Biochemist: The target is a bacterial DUF255 domain-containing protein, possibly just one domain of it, and the binder is a 92-residue minibinder.

Target sequence: MKYIVLTLLLISSLWSVELGWSDDYEASLKVAQKENKNLYILITSSTCGWCKKFKNTTLQDKEVLKMLNEKYILVHLDRDIDDFPSWMKVKSVPRHYFVTAKGKEIFTFLGYWDSLDFKSFLGDVEEKIKQDIK

Starting binder: QSESEEELNRKARRQAVQRLYEMMIEDVKRESERLRRRSRGRLSERELKARIREIIERTIRAYQARIQLYRVPVDMVRQVLQDEFGVSDDDQ

The two are predicted to dock like this:
Amino acid sequence: MKYIVLTLLLISSLWSVELGWSDDYEASLKVAQKENKNLYILITSSTCGWCKKFKNTTLQDKEVLKMLNEKYILVHLDRDIDDFPSWMKVKSVPRHYFVTAKGKEIFTFLGYWDSLDFKSFLGDVEEKIKQDIK
Amino acid sequence: QSESEEELNRKARRQAVQRLYEMMIEDVKRESERLRRRSRGRLSERELKARIREIIERTIRAYQARIQLYRVPVDMVRQVLQDEFGVSDDDQ
Repeated sequence: MKYIVLTLLLISSLWSVELGWSDDYEASLKVAQKENKNLYILITSSTCGWCKKFKNTTLQDKEVLKMLNEKYILVHLDRDIDDFPSWMKVKSVPRHYFVTAKGKEIFTFLGYWDSLDFKSFLGDVEEKIKQDIK
Repeated sequence: QSESEEELNRKARRQAVQRLYEMMIEDVKRESERLRRRSRGRLSERELKARIREIIERTIRAYQARIQLYRVPVDMVRQVLQDEFGVSDDDQ
């Protein structure tokens, strides 16, 4: 009985432990506008084993979290529960979106990636942002 | 110097894997649309899903060399395709 309660608390806290993670896309756009930041949006499902691996490995890397928190408003959306714009209508998860504060797509990629590859993707996103400003 | 080359190689692999997903999704989409046109509504939803799963497995076999070259777990590729087309085994 107490192990069941602990398990449920751990599951429910997985995303709430991530400081700065929002589950509200529209509210996050307003925060992004106020803070003059872009958004990182992670889309998952509750039955996605590869999403759990990403959460439990890549998102536990302190350097990854530092890079994300410095530049982005962090949003986690459940594919099957949460509201998001129809252009982000994805079925394959985990799906990663980088979006401007006005809701325009910057960059997207699909799948589980370890810390080294994910940090490299963040570099790709920064390069894309620089190209779009110039 | 060698660290910079490793980063470029990882970038190239990441891009290749994203393109691989895109190509496989497009191939399965094309074959699934062809199947739907030929069937003209005569197949049940269950029968359509089974046929689309077969298309997915044939597509994985067709891309097997690239999947291995890019070191992508086959079960991750299968799950991506099954999710994309709504035929995941979890729906069984």

Where is the site?

Structural biologist: It spans the target's strand residues F109 and L110, the loop from G111 to W113, a helical stretch from D117 to D124, and a patch around W50 and S92. The binder meets it mainly with helices 1 and 3. All structures and binding outcomes here are computed, not measured. Each round changes the binder's best design so far, which we call the reference.

Biochemist: The opening round is E84L. E84, in helix 3, hydrogen-bonds to target S92. Should I expect a boost in binding?

Structural biologist: No, expect a steep decline. The variant has no reliable modelled placement. Leucine cannot make that side-chain hydrogen bond, which may contribute.

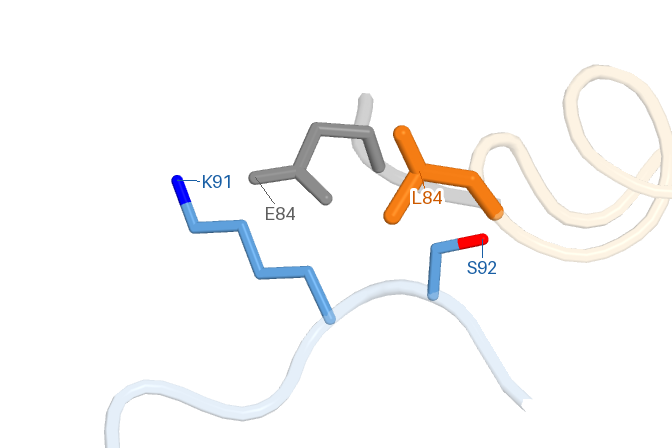
E84L near target K91 and S92, with the old side chain gray, the new one orange and target residues blue. Throughout, dashed lines are the polar contacts of just the one model drawn; only those that persist from model to model count as bonds in the text.

Biochemist: Q18, in helix 1, rests against target F109 and F121 and hydrogen-bonds to the L110 backbone. Does Q18F leave binding intact or change it?

Structural biologist: The prediction changes for the worse. Phenylalanine keeps both aromatic neighbours but loses the hydrogen bond, and binder R14 loses its bond to the target's S120 backbone. Greasy contact seems a poor substitute for the amide.

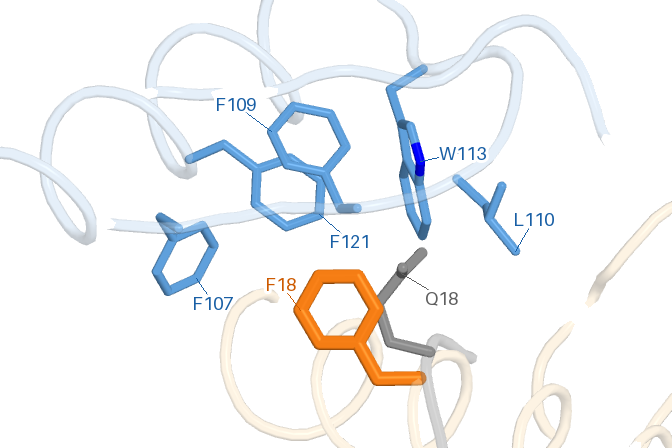
Q18F beside target F109, L110 and F121.

Biochemist: In helix 3, M76 lies against target W50 and Y112, while V80 touches target L110 and bonds to S92 through its backbone. What is the expected effect of M76Q with V80L?

Structural biologist: They are expected to enhance binding, and both enter the reference. Q76 keeps those neighbours, adds target G111 and hydrogen-bonds to the Y112 backbone. L80 keeps valine's contacts and also packs against S92. The new bond and fuller packing could each help, but their shares are unknown.

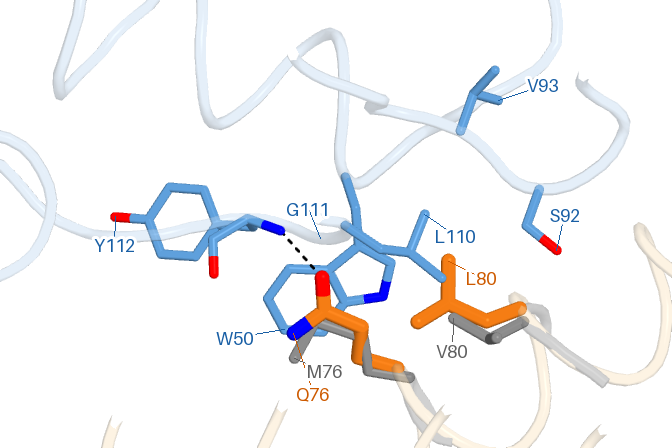
M76Q and V80L with target W50, S92, L110 and Y112.

Biochemist: Now Q18F with Q76L. These glutamines bond to the target backbone at L110 and Y112, respectively. Does the variant lose affinity?

Structural biologist: Yes, a loss is predicted. F18 lies among target F107, F109, W113 and F121, while L76 retains only W50. Both backbone bonds vanish, a plausible cause, although the cost of Q76L alone is unknown.

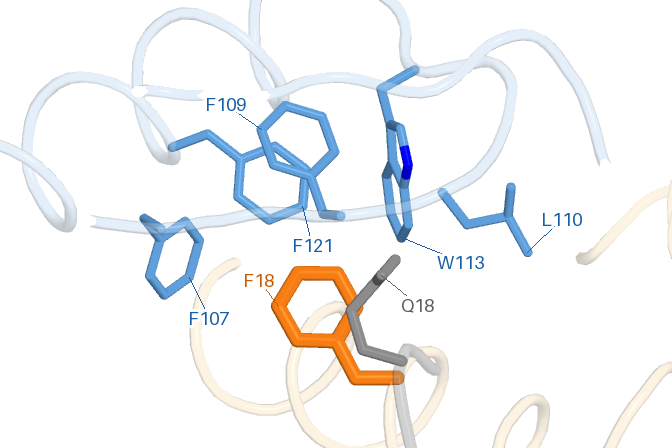
Q18F among target F107, F109, W113 and F121.

Biochemist: In helix 3, D75 touches target W50 and E84 bonds to target S92. Should D75E with E84S boost binding?

Structural biologist: No, a large decline is likely. E75 only grazes W50, while S84 still hydrogen-bonds to S92. That bond alone evidently does not protect the pair. Glutamate's charge or reach at 84 may matter, but D75E could also be responsible.

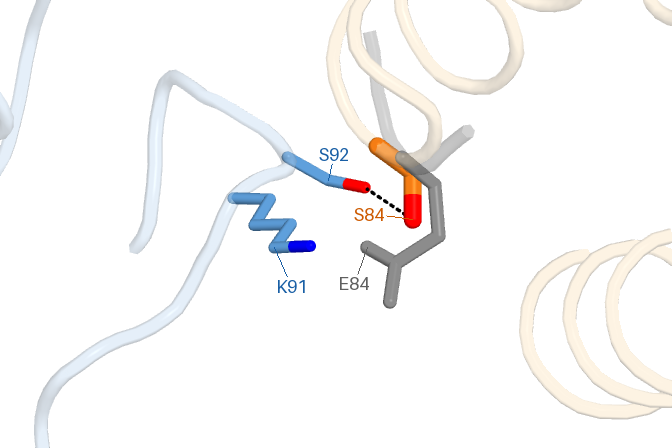
E84S near target K91 and S92.

Biochemist: R13, in helix 1, forms a salt bridge with target D117. Does R13Q leave binding intact?

Structural biologist: Modelled binding gets worse. Q13 makes no lasting target contact. Binder R10 picks up a bridge to D117, but apparently cannot make up for the missing charge at 13.

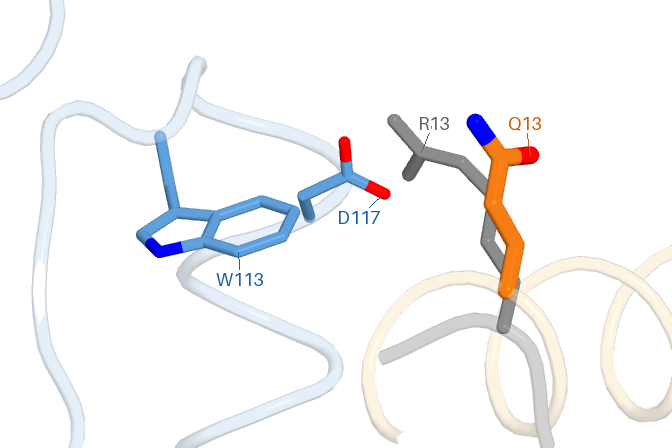
R13Q near target W113 and D117.

Biochemist: R10, in helix 1, touches target L116, and D83, in helix 3, brushes target R79, K91, S92 and V93. What should R10Y with D83R do?

Structural biologist: They are expected to diminish binding greatly, and no dependable pose emerges. Arginine at 83 might be repelled by R79 and K91, though the tyrosine's part cannot be separated out.

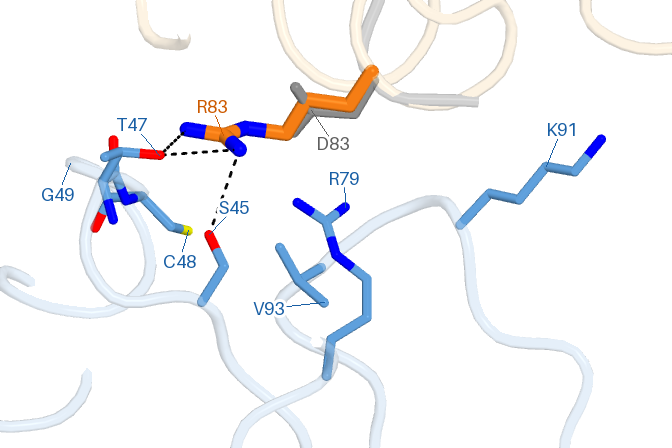
D83R near target R79, K91 and V93.

Biochemist: Next is I25P with L80F. I25 makes no steady contact from helix 1, and L80 sits against target S92 and L110. Is affinity lost?

Structural biologist: Yes, heavily, in the prediction, and the binder's placement is uncertain. Proline lacks the backbone NH that a helix uses, so it may disrupt helix 1. The bulkier F80 could contribute too.

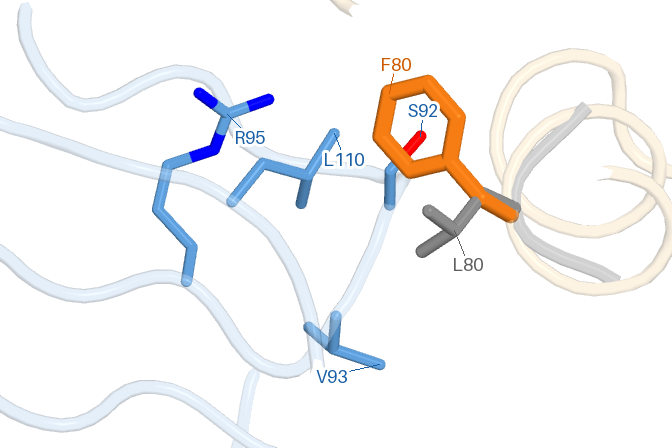
L80F laid onto the reference's pose, with target S92, V93, R95 and L110.

Biochemist: What about L80F with Y21T? Y21, in helix 1, shares target L110 with L80. Should I expect a boost?

Structural biologist: No, expect a decline. T21 scarcely reaches L110. F80 keeps leucine's contacts and adds target G111, while binder P73 loses target W50. So the ring can fit, but it may shift the binder, or threonine may leave L110 poorly covered.

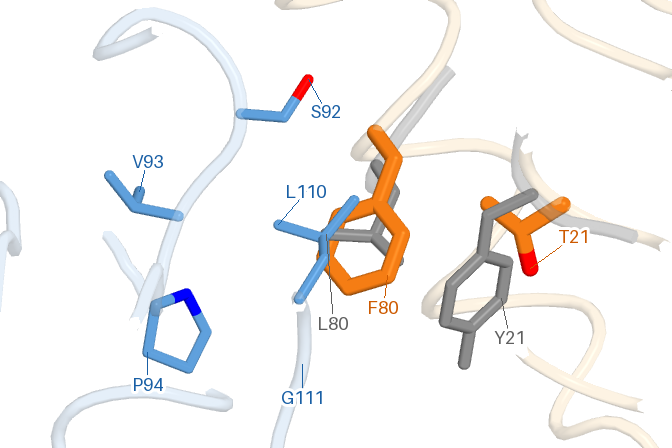
Y21T and L80F around target S92, L110 and G111.

Biochemist: G86, in the loop after helix 3, has no steady target contact. Does G86D leave binding intact or change it?

Structural biologist: It changes predicted binding for the better and joins the reference. D86 just brushes target K91. Attraction between opposite charges is a reasonable guess, though no salt bridge appears.

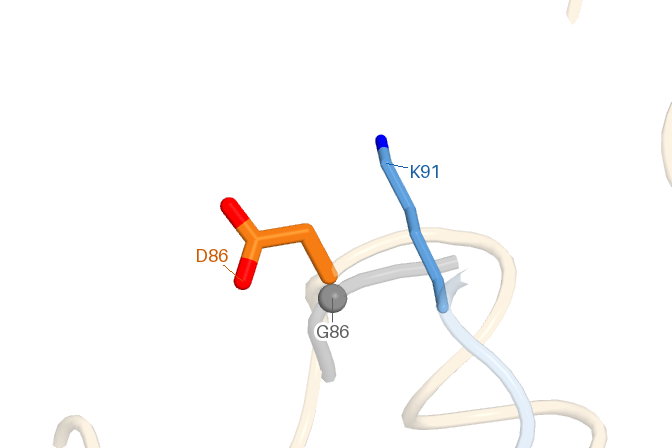
G86D near target K91.

Biochemist: R13 bridges to target D117, and L80 packs against target S92 and L110. What is the expected effect of R13L with L80M?

Structural biologist: Binding is expected to diminish sharply. L13 loses hold of the target, while M80 keeps leucine's contacts. The missing bridge fits the R13Q result, but the contacts don't explain why this drop is larger.

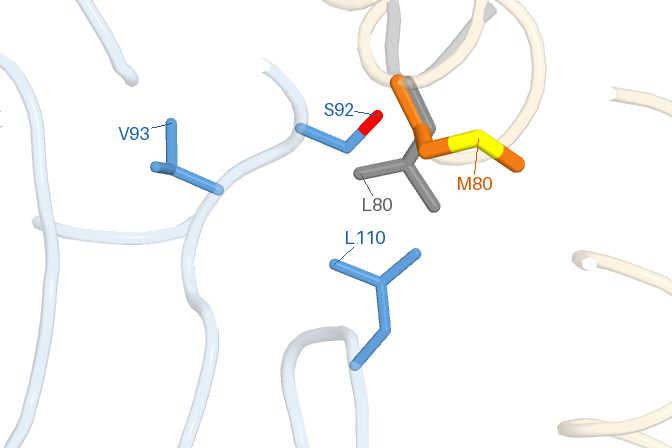
L80M with target S92, V93 and L110.

Biochemist: Q76 touches target W50 and Y112 and bonds to the Y112 backbone. Does Q76R lose affinity?

Structural biologist: Yes, the predicted loss is large. Arginine keeps all those contacts, so they offer no explanation. Its charge or length may suit this aromatic patch poorly.

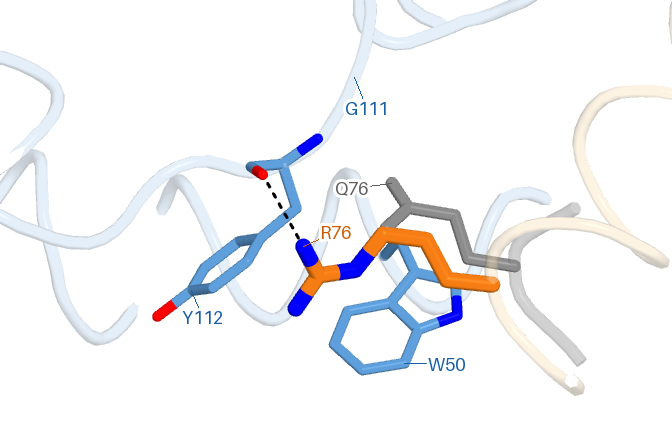
Q76R with target W50, G111 and Y112.

Biochemist: E84 now bonds to both the side chain and backbone of target S92. Should E84K boost binding?

Structural biologist: No, expect a severe decline. K84 loses both bonds and only skims target K91 and S92. Placing one lysine beside another probably adds repulsion.

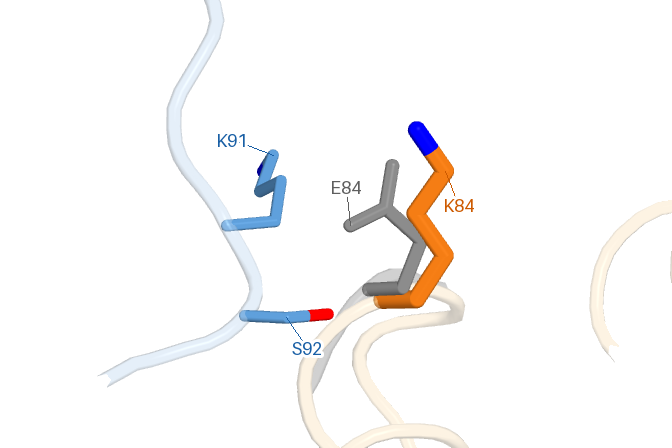
E84K near target K91 and S92.

Biochemist: E84L comes up again, replacing that same partner of target S92 in the current reference. Is binding left intact?

Structural biologist: It is predicted to worsen, though less drastically than in the opening round. L84 leans on target K91 but makes no bond to S92. Taken together, the variants at 84 suggest a preference for an acidic hydrogen-bond acceptor.

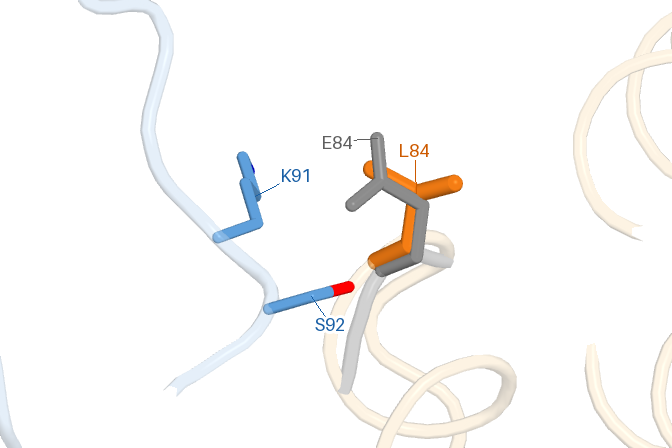
E84L beside target K91 and S92.

Biochemist: S88, in the loop after helix 3, makes no lasting target contact. What should S88H do?

Structural biologist: It is expected to enhance binding, so the reference takes it on. H88 makes no steady contact either, although binder D83 now packs against target S92. Any benefit seems indirect, and the mechanism is unclear.

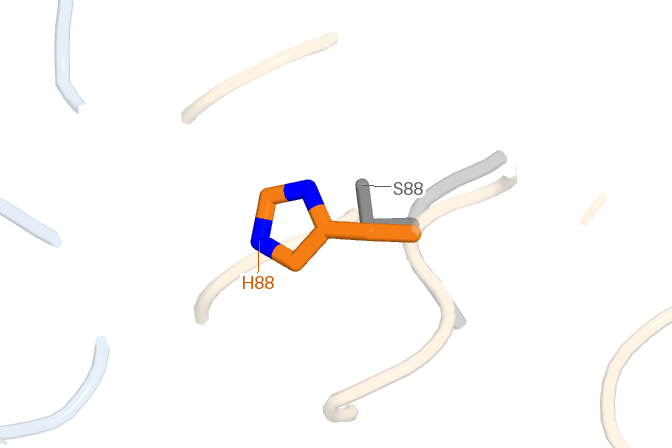
S88H, with no target residue close enough to draw.

Biochemist: R19, in helix 1, also lacks a steady target contact. Does R19E lose affinity?

Structural biologist: No, predicted affinity is about the same, and the reference keeps R19. E19 also stays clear of the target, which probably explains why reversing the charge is tolerated.

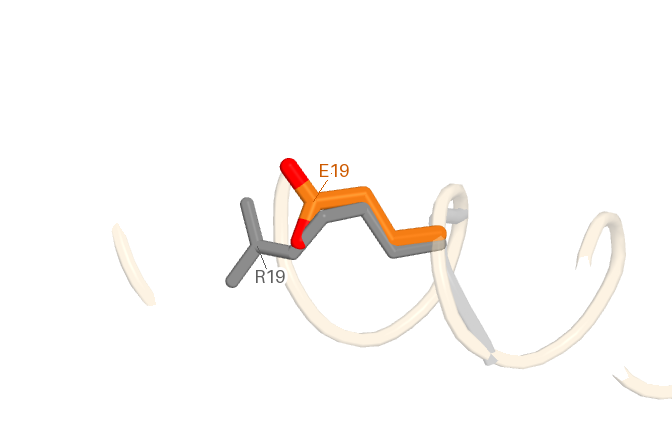
R19E, with no target residue close enough to draw.

Biochemist: K11, in helix 1, currently forms a salt bridge with target D124. Should I expect K11R to boost binding?

Structural biologist: No, a decline is likely. R11 keeps the bridge and adds packing against D124, so the contacts don't account for the result.

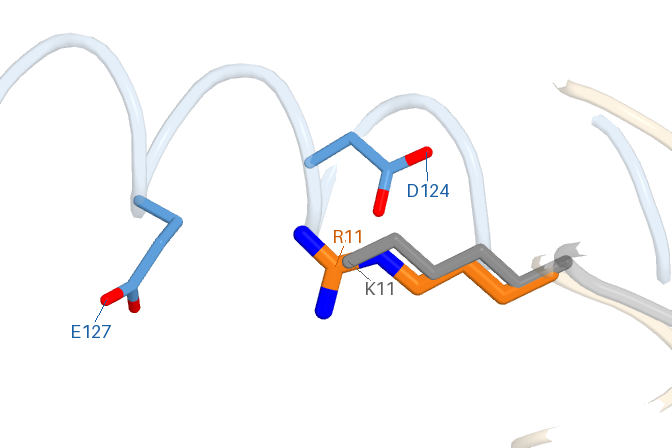
K11R near target D124 and E127.

Biochemist: Q18 touches target F109 and bonds to the L110 backbone. Does Q18R leave binding intact or change it?

Structural biologist: It changes modelled binding for the worse. R18 touches target F107, F109 and F121, and bonds to the T108 backbone instead. As with phenylalanine, extra contact does not appear to replace the bond to L110.

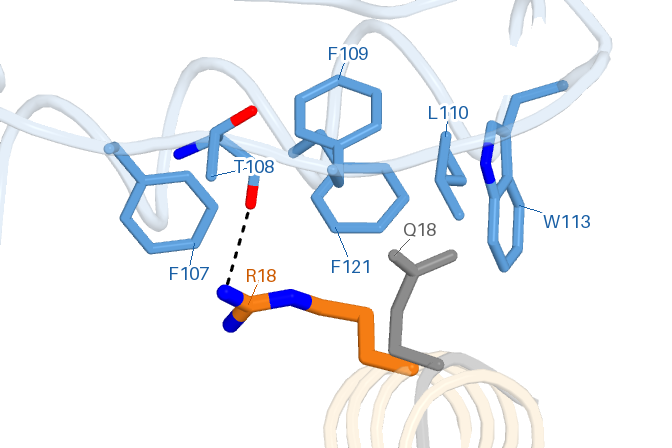
Q18R with target F107, T108, F109, L110 and F121.

Biochemist: L80 now packs against target S92, V93 and L110, with its backbone bonded to S92. What is the expected effect of L80K?

Structural biologist: It is expected to diminish binding greatly. K80 keeps the backbone bond and touches S92 and L110, but loses V93, and binder D83 loses its packing on S92. A charge is probably costly against this hydrophobic surface.

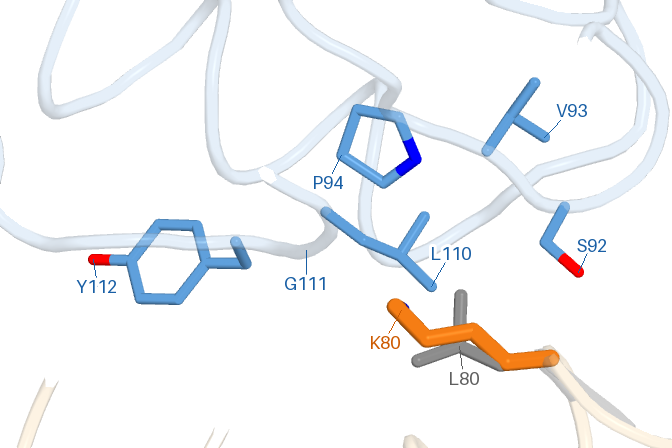
L80K with target S92, V93 and L110.

Biochemist: Which design comes out best overall?

Structural biologist: The one carrying M76Q, V80L, G86D and S88H. It is predicted to bind far better than the start, and its interface is modelled with confidence.

Final binder: QSESEEELNRKARRQAVQRLYEMMIEDVKRESERLRRRSRGRLSERELKARIREIIERTIRAYQARIQLYRVPVDQVRQLLQDEFDVHDDDQ

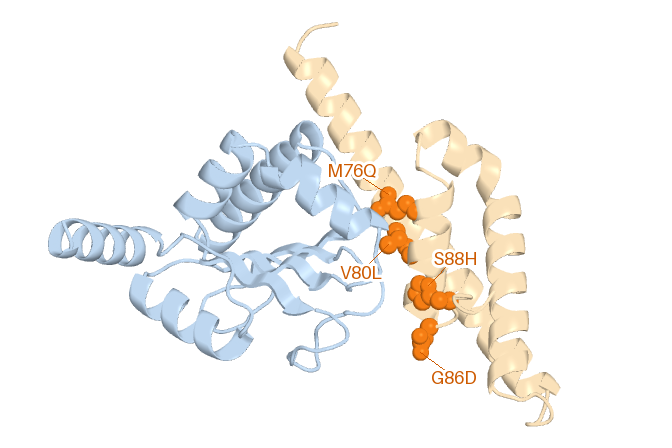
The final complex, with the target pale blue, the binder pale orange and side chains that differ from the start as orange spheres.

Biochemist: So what does this target want from a binder?

Structural biologist: On helix 1, the predictions favor lysine at 11 and arginine at 13, facing target D124 and D117, and glutamine at 18 to bond to the target's L110 backbone. Binder R14 and V17 also cover target W113, and Y21 covers L110, though none is varied alone.

On helix 3, they favor glutamine at 76, bonded to the target's Y112 backbone, together with leucine at 80 against target V93 and L110. Near target R79, K91 and S92 they favor acidic side chains: E84, the loop residue D86, and probably D83, which bridges to R79 in the final model. Histidine at 88 is favored for unclear reasons.

They argue against positive charge at binder positions 76, 80 and 84, against removing it at 13, and probably against proline within helix 1. They also disfavor trading a hydrogen bond to the target backbone for more hydrophobic contact.